# Editing a minibinder against ubiquitin-related modifier 1

A methionine, with its flexible, sulfur-bearing side chain, sits in a helix at the binding site studied here on ubiquitin-related modifier 1 from Vittaforma corneae. The site also takes in hydrophobic strand residues and several loops. The binder was a 66-residue minibinder that met this surface with two helices.

Target sequence: MKITFSGADDAFLNSNQIEIEPETVDRECLGTVDRVISYIYRTEPRAHRSFFRPDATLAHGTICLIDEQDIEMKEDKEVGVGVDSHIVLVSTLHGG

Starting binder: MSRYARKLQGRIATLGMLLEIVAGSVRDAIEAGDERALREWTSAYSIIFKLQAKYQRQFREALAAE

Here is the predicted structure of the unmutated complex.
Amino acid sequence: MKITFSGADDAFLNSNQIEIEPETVDRECLGTVDRVISYIYRTEPRAHRSFFRPDATLAHGTICLIDEQDIEMKEDKEVGVGVDSHIVLVSTLHGG
Amino acid sequence: MSRYARKLQGRIATLGMLLEIVAGSVRDAIEAGDERALREWTSAYSIIFKLQAKYQRQFREALAAE
């Protein structure tokens, strides 16, 4: 599973992509976008300022694409993902 | 207007507001001479622009089908 971050500040830009190994996807049960977002919140504190609210949800104005599909336009709120999925998070708002 | 078309309309408007904000960040990066920030915000702008253009086409198609 691949996660790409766009629009992050300088400290995060040195590694704007993470790769989650298949065994981690299975162990952490990363089968939905919500579970993946929660996992990123727990494991990537550097992403908090640009991409998250304090309650571990995506910051207002953050765009989430799954294999180029905007989650906000999907009818099913529980969006499925897998080991081959590519998730893109686009931050549009700085922390200041 | 259909529910789908209304949802597209709302999303297009939201993306338009986000494009204005990111364009400001692009301009700030240019003025600061910050080439890394310029690349990152330009990339974000491109992603949002393409997404909005796709929804604008889908919105026109949805209206034409009514």

All structures and outcomes described here were computed, and none was measured. Each candidate was made from the current lead, the best design up to that point, and compared with it. Residues belong to the binder unless marked as the target's.

## L15I and E40K

L15, in helix 1, grazed target I63, while E40, in helix 2, lay loosely against target F5, S6, G7 and N16. With L15I and E40K applied, predicted binding was essentially maintained, and the starting design remained the lead. I15 made no lasting contact, and K40 packed on target G7 and A8. Either both edits mattered little, despite the reversal of charge, or their effects cancelled.

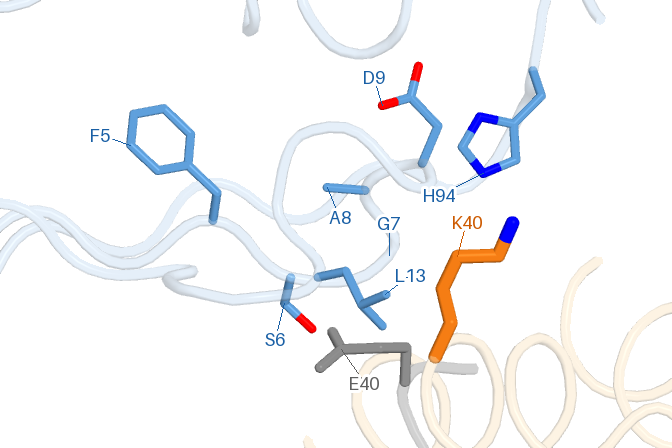
E40K near target S6, G7 and A8, with the old side chain in gray, the new one in orange and target residues in blue. Throughout, dashed lines are the polar contacts of just the one model drawn; a bond that most other predictions lack is treated as absent in the text.

## I48M

I48, in helix 2, packed on the target's strand residues I63 and V90. With I48M, the binder was predicted to bind less avidly, and the edit was dropped. Methionine kept target I63 but exchanged V90 for T92. The longer, more flexible chain probably fitted this hydrophobic patch less closely than isoleucine did.

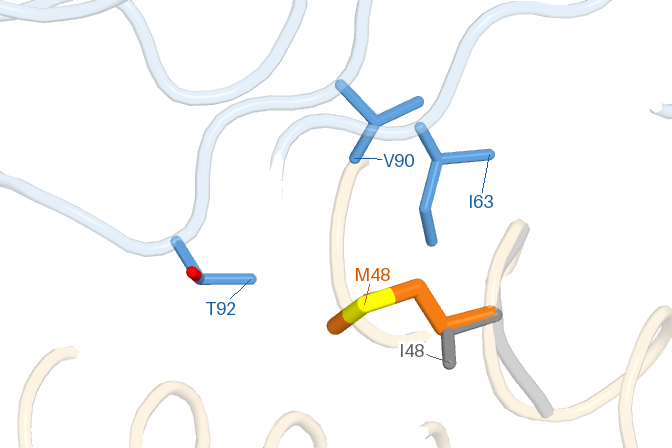
I48M beside target I63, V90 and T92.

## R11A

R11, in helix 1, formed a salt bridge with target D70 and packed on target E72 and M73. The computed call for R11A was a large loss, so arginine stayed. The candidate could not be placed reliably on the target. Alanine has neither the charge nor the reach of arginine, and the collapse suggested that this side chain anchored the complex.

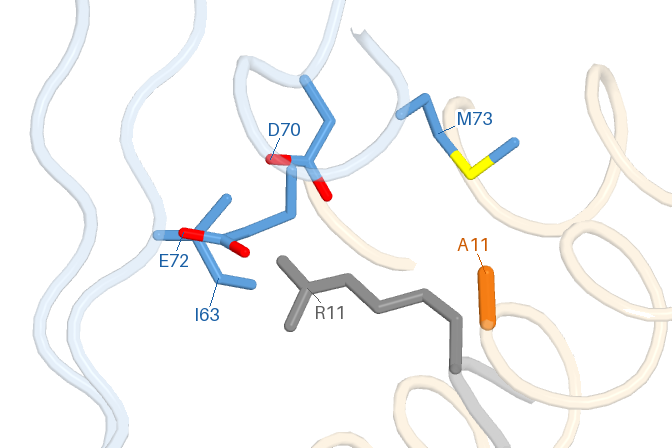
R11A with target D70, E72 and M73.

## I47L

I47, in helix 2, rested on target V90. In the prediction, I47L rendered the binder less potent than the current lead, and it was discarded. Leucine touched both L65 and V90 of the target, and K7 gained a hydrogen bond to the backbone of target K74. These added contacts did not explain the loss.

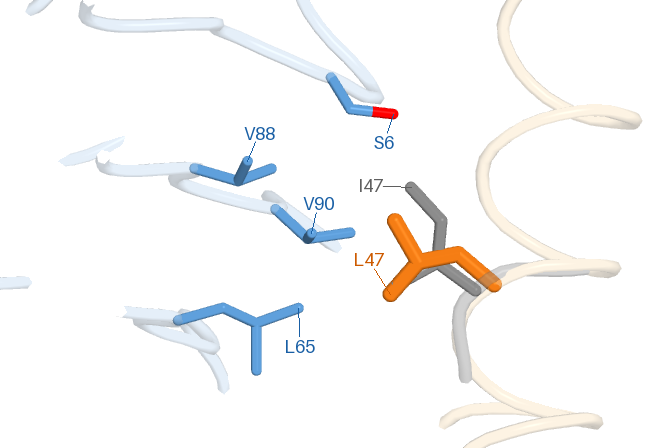
I47L near target L65, V88 and V90.

## I48L

This candidate placed leucine where I48 lay against target I63 and V90. The binder carrying I48L underperformed the current lead in modelled binding and was set aside. Leucine kept both partners, although L18 lost touch with target G61. Leucine and isoleucine differ only in where they branch, so the patch seemed sensitive to shape as well as hydrophobicity.

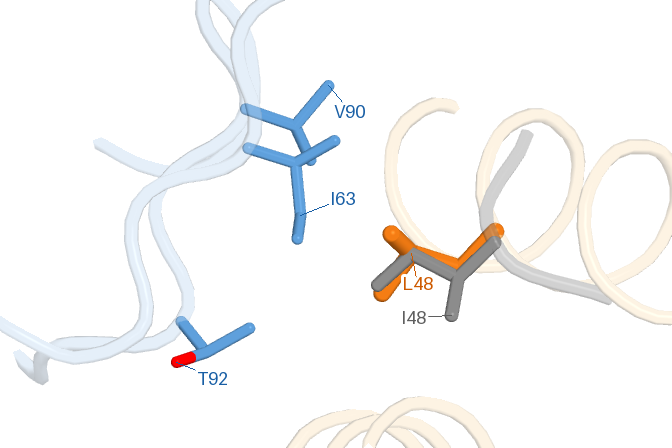
I48L against target I63, V90 and T92.

## E40Q and S43H

E40 made only glancing contacts, and S43, a turn further along helix 2, just reached target S6. With E40Q and S43H applied, predicted binding was enhanced, and this candidate became the lead.

H43 hydrogen-bonded to target S6 and packed against it. A44 also settled onto that serine, while L18 left target G61 and Q40 remained loosely engaged. A histidine ring can both cover a small polar residue and bond to its hydroxyl, and removing a negative charge near target D9 may also have helped. Neither edit was tested alone.

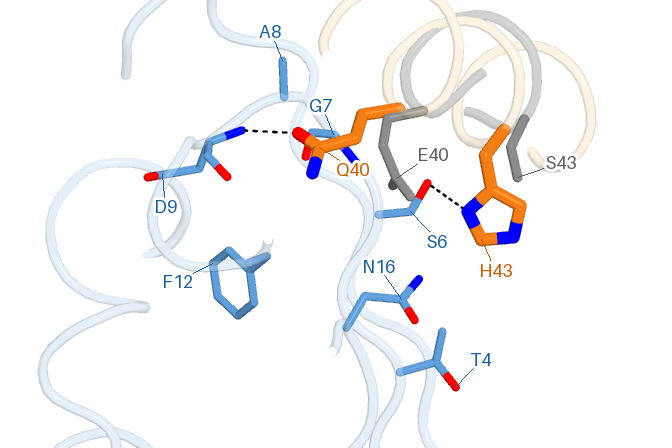
E40Q and S43H near target S6, G7, A8 and D9.

## R11H and Y55K

R11 held the salt bridge to target D70, and Y55, in helix 2, packed on target D70 and M73. With R11H and Y55K, the binder was expected to bind far less avidly, and both edits were rejected. No dependable arrangement of the complex emerged. Histidine is shorter than arginine and mostly uncharged, which could have been enough to cause this, but the cost of losing the tyrosine ring could not be separated.

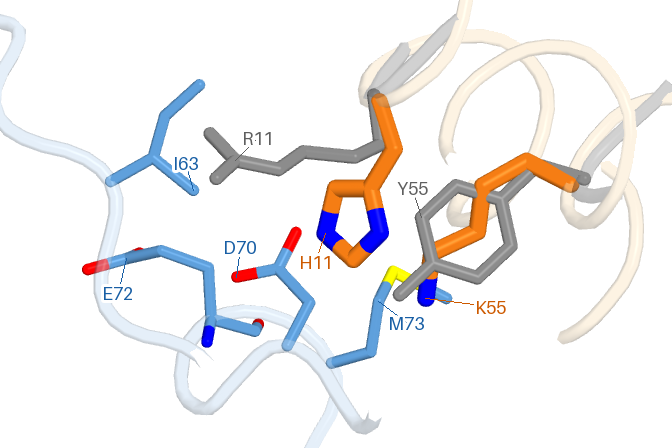
R11H and Y55K, laid onto the earlier design's pose, with target D70, E72 and M73.

## V22I and A37N

V22, in helix 1, packed on target T92, whereas A37, in helix 2, had no persistent partner. The predicted call for V22I with A37N was a loss, leaving the lead unchanged. I22 still met target T92, and N37 brushed target A8 and D10. The contacts offered no clear cause, though asparagine generally supports a helix less well than alanine.

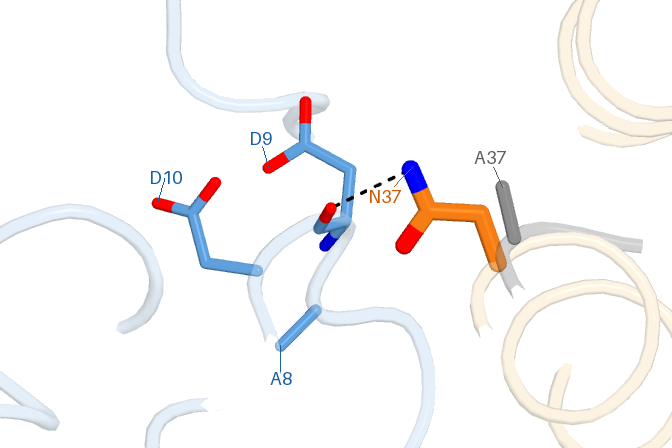
A37N near target A8, D9 and D10.

## I47T

Threonine next replaced I47, the partner of target V90. I47T rendered the modelled binder less potent than the current lead and was not kept. T47 still reached target V90, but A44 no longer packed on target S6. Threonine branches like isoleucine but is smaller and polar. Taken with the leucine result, this suggested that both shape and nonpolar bulk mattered here.

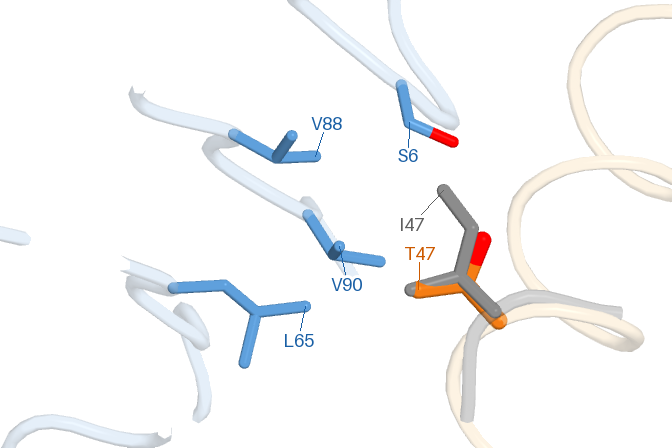
I47T with target S6, L65 and V90.

## Q40L and H43N

Q40 skimmed target S6, G7, A8, F12 and L13, and H43 both bonded to and packed on target S6. Carrying Q40L and H43N, the binder fell short of the current lead in predicted binding, so neither edit was retained. L40 packed on target G7, A8 and L13. N43 kept the hydrogen bond but not the packing, and A44 lost its packing and backbone hydrogen bond to target S6. The looser hold on that serine may have outweighed the new leucine contacts.

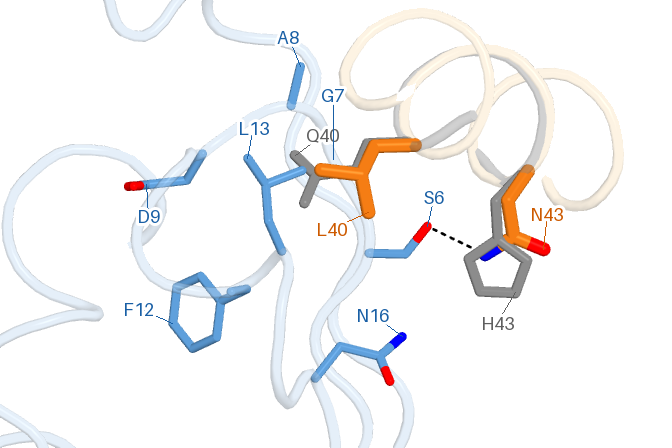
Q40L and H43N beside target S6, G7, A8 and L13.

## L18M and I48V

L18, in helix 1, packed on target I63 and T92, sharing the former with I48, which also covered target V90. With L18M and I48V applied, computed binding was reduced, and the lead stood. M18 added target G61 to its contacts, but the shorter V48 lost target V90. That loss was a plausible cause, although L18M may have contributed.

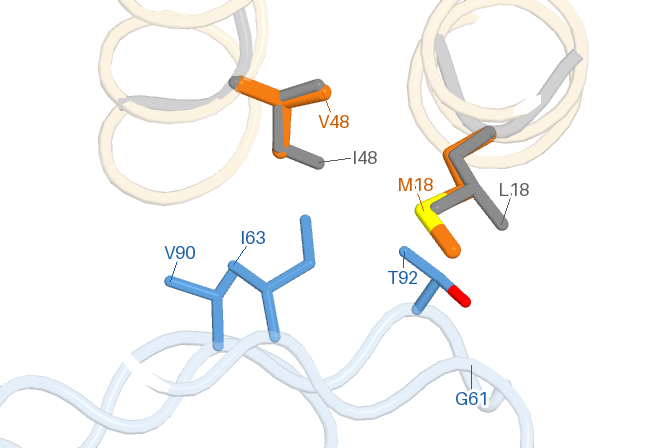
L18M and I48V near target G61, I63, V90 and T92.

## R11A with Q40 and H43 present

R11 still paired with target D70 and lay on target E72 and M73 when alanine was tried again. With R11A, the binder was predicted to bind much less avidly, and the edit was discarded. Once more, no credible pose was found. The contacts gained around target S6 apparently could not substitute for the arginine.

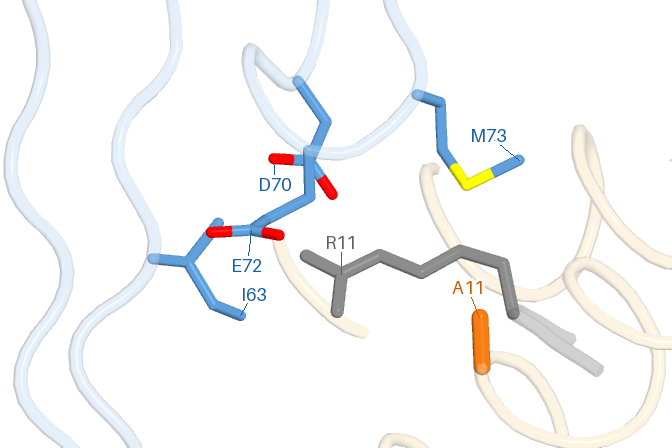
R11A facing target D70, E72 and M73.

## R36F and I47E

Within helix 2, R36 packed on target L13 and I47 on target V90. The computed call for R36F with I47E was a severe loss, and both were dropped. F36 preserved the contact with target L13, but E47 found no stable partner and A44 stopped packing on target S6. A carboxylate is costly to bury against valine, making I47E the likelier cause, though it was not isolated.

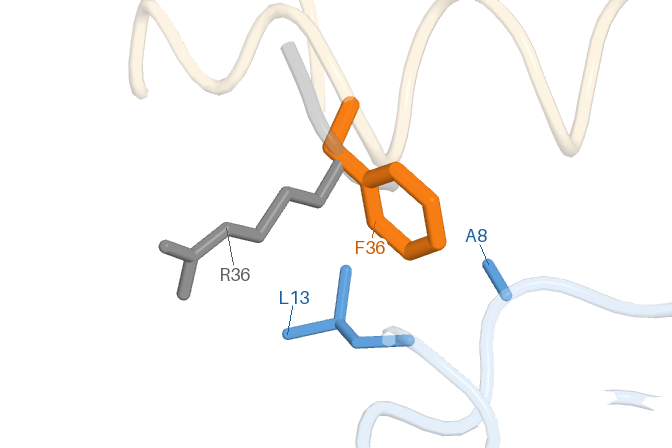
R36F near target A8 and L13.

## L8V and H43R

L8, in helix 1, packed on target M73, while H43 held target S6. L8V and H43R rendered the binder less potent than the current lead in the prediction, and were not carried forward. V8 still touched target M73, but R43 only grazed target S6 and N16, and A44 lost both its interactions with target S6. As with asparagine, replacing the histidine coincided with a poorer fit around the serine, though again a second edit was present.

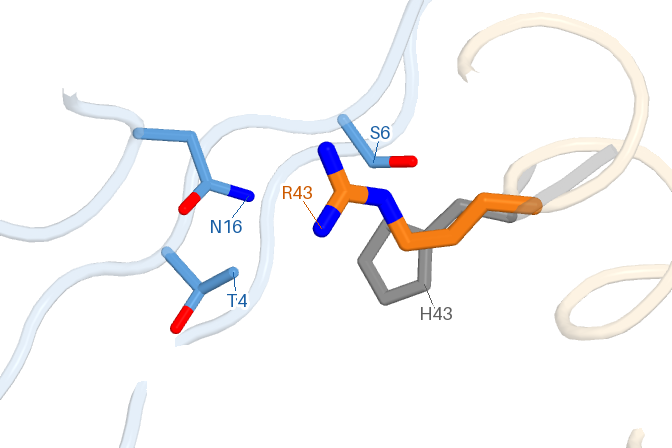
H43R with target T4, S6 and N16.

## S25D and W41K

S25, in helix 1, scarcely reached target H94. W41, in helix 2, spread over target G7, T92, L93 and H94. The binder carrying S25D and W41K outperformed the current lead in predicted binding and replaced it.

D25 hydrogen-bonded to target H94 and packed on it. K41 packed on target G7 and bonded to its backbone, while A44 lost its packing on target S6. Exposed loops offer polar groups that need partners, so these hydrogen bonds may have been worth more than the tryptophan's broad coverage. The gain belonged to the pair.

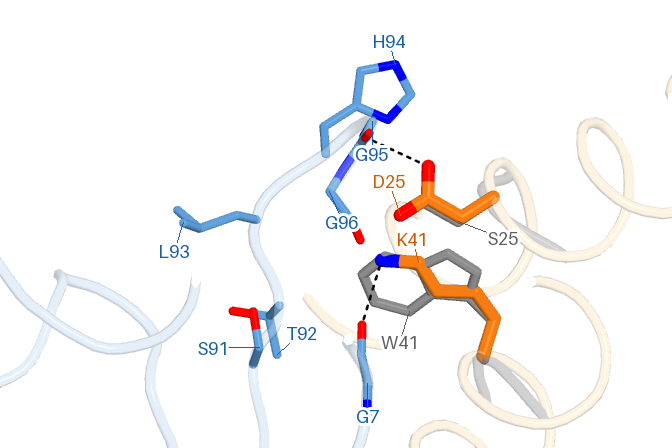
W41K and S25D near target G7, T92, L93 and H94.

## R11Y and V22I

R11 linked target D70, E72 and M73, and V22 rested on target T92. With R11Y and V22I applied, modelled binding was reduced, and the lead was kept.

Y11 hydrogen-bonded to target D70 and packed on it and on target M73, but I22 lost its partner. H43 gained a hydrogen bond to target N16, and Y55 one to the backbone of target D70. However, L18 and I48 both left target I63, and L51 left target D70. Tyrosine seemed able to preserve a pose where alanine and histidine had not, but it could not supply the salt bridge, and the hydrophobic packing loosened in this pair.

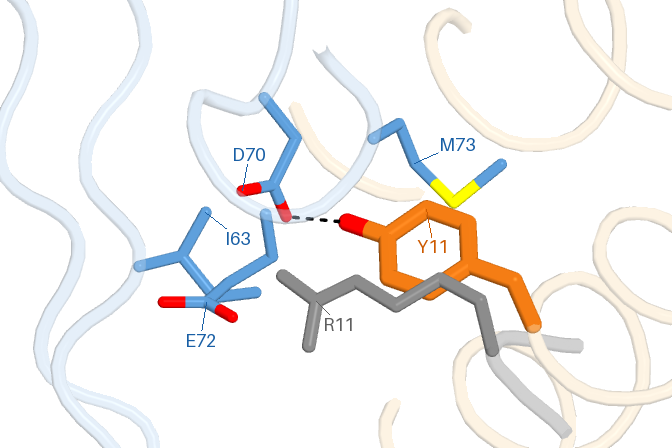
R11Y with target I63, D70, E72 and M73.

## D25H

D25 packed on target H94 and shared a hydrogen bond with it. With D25H, the binder was expected to bind more avidly, and this candidate became the lead. H25 gave up that bond but packed on both L93 and H94 of the target. Because this edit stood alone, the gain could be assigned to it, probably reflecting the ring's broader coverage of the loop.

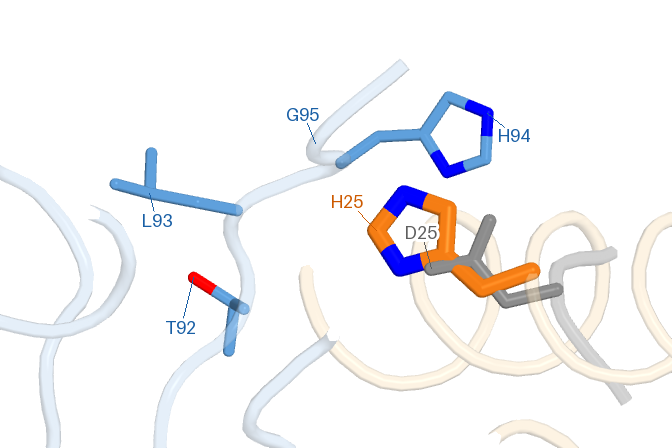
D25H beside target T92, L93 and H94.

## L18V and H25Q

L18 spanned target I63 and T92, and H25 covered target L93 and H94. The predicted call for L18V with H25Q was a loss, so neither was adopted. V18 no longer reached target I63. Q25 bonded to the backbone of target T92 and kept target H94, but lost target L93.

Elsewhere, R36 gained packing on target D10, while V22 left target T92, K41 lost a salt bridge with target D9, and Y55 lost a hydrogen bond to target D70. Both edits reduced hydrophobic contact, and either could have been responsible.

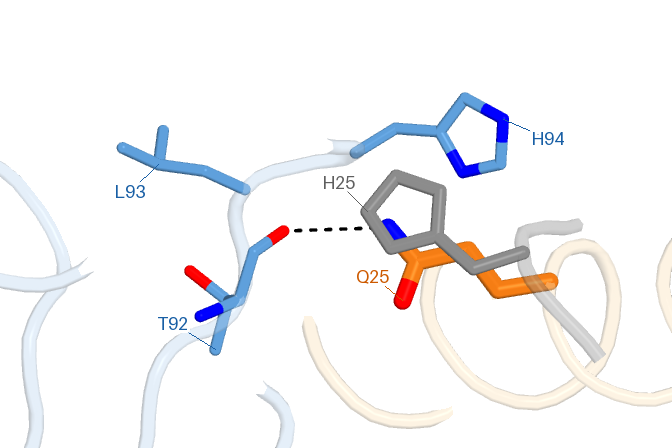
H25Q near target T92, L93 and H94.

## The resulting binder

The best design was the candidate made with D25H. It differed from the start by S25H, E40Q, W41K and S43H, had a confidently modelled interface, and was predicted to bind far better.

Final binder: MSRYARKLQGRIATLGMLLEIVAGHVRDAIEAGDERALRQKTHAYSIIFKLQAKYQRQFREALAAE

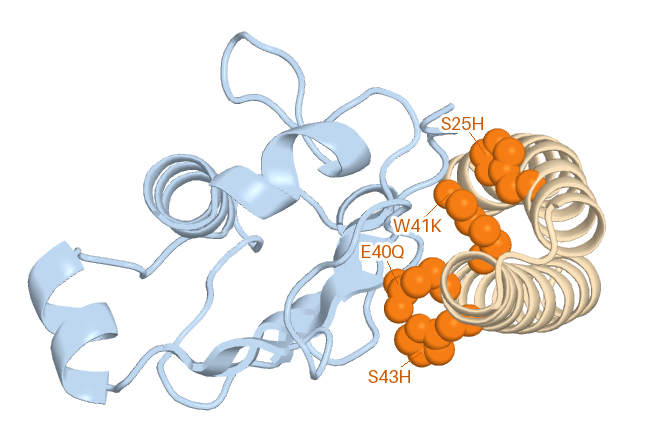
The whole final complex, with the target in pale blue, the binder in pale orange and the side chains that differ from the start as orange spheres.

## What the target wants from a binder

The predictions favored a long, positively charged side chain at position 11, where arginine paired with target D70 and lay across target E72 and M73. Y4, K7, L8 and Y55 surrounded that methionine in the final model. On the target's strands, they favored isoleucine at both 47 and 48, against V90 and I63, with L18 and V22 extending the packing to target T92.

The gains came along the target's loops and around its S6. The preferred combination placed histidine at 25 over target L93 and H94, and another at 43 on target S6. Glutamine at 40 bonded to the backbone of target G7 and A8, and lysine at 41 bonded to the backbone of target G7 and L93 and paired with target D9. The edits at 40, 41 and 43 were supported only in pairs.

The predictions argued most strongly against removing R11, and also against polar or charged residues at 47 and even conservative replacements of either isoleucine. Extra contacts alone were a poor guide, since several candidates gained them and were still predicted to bind more weakly.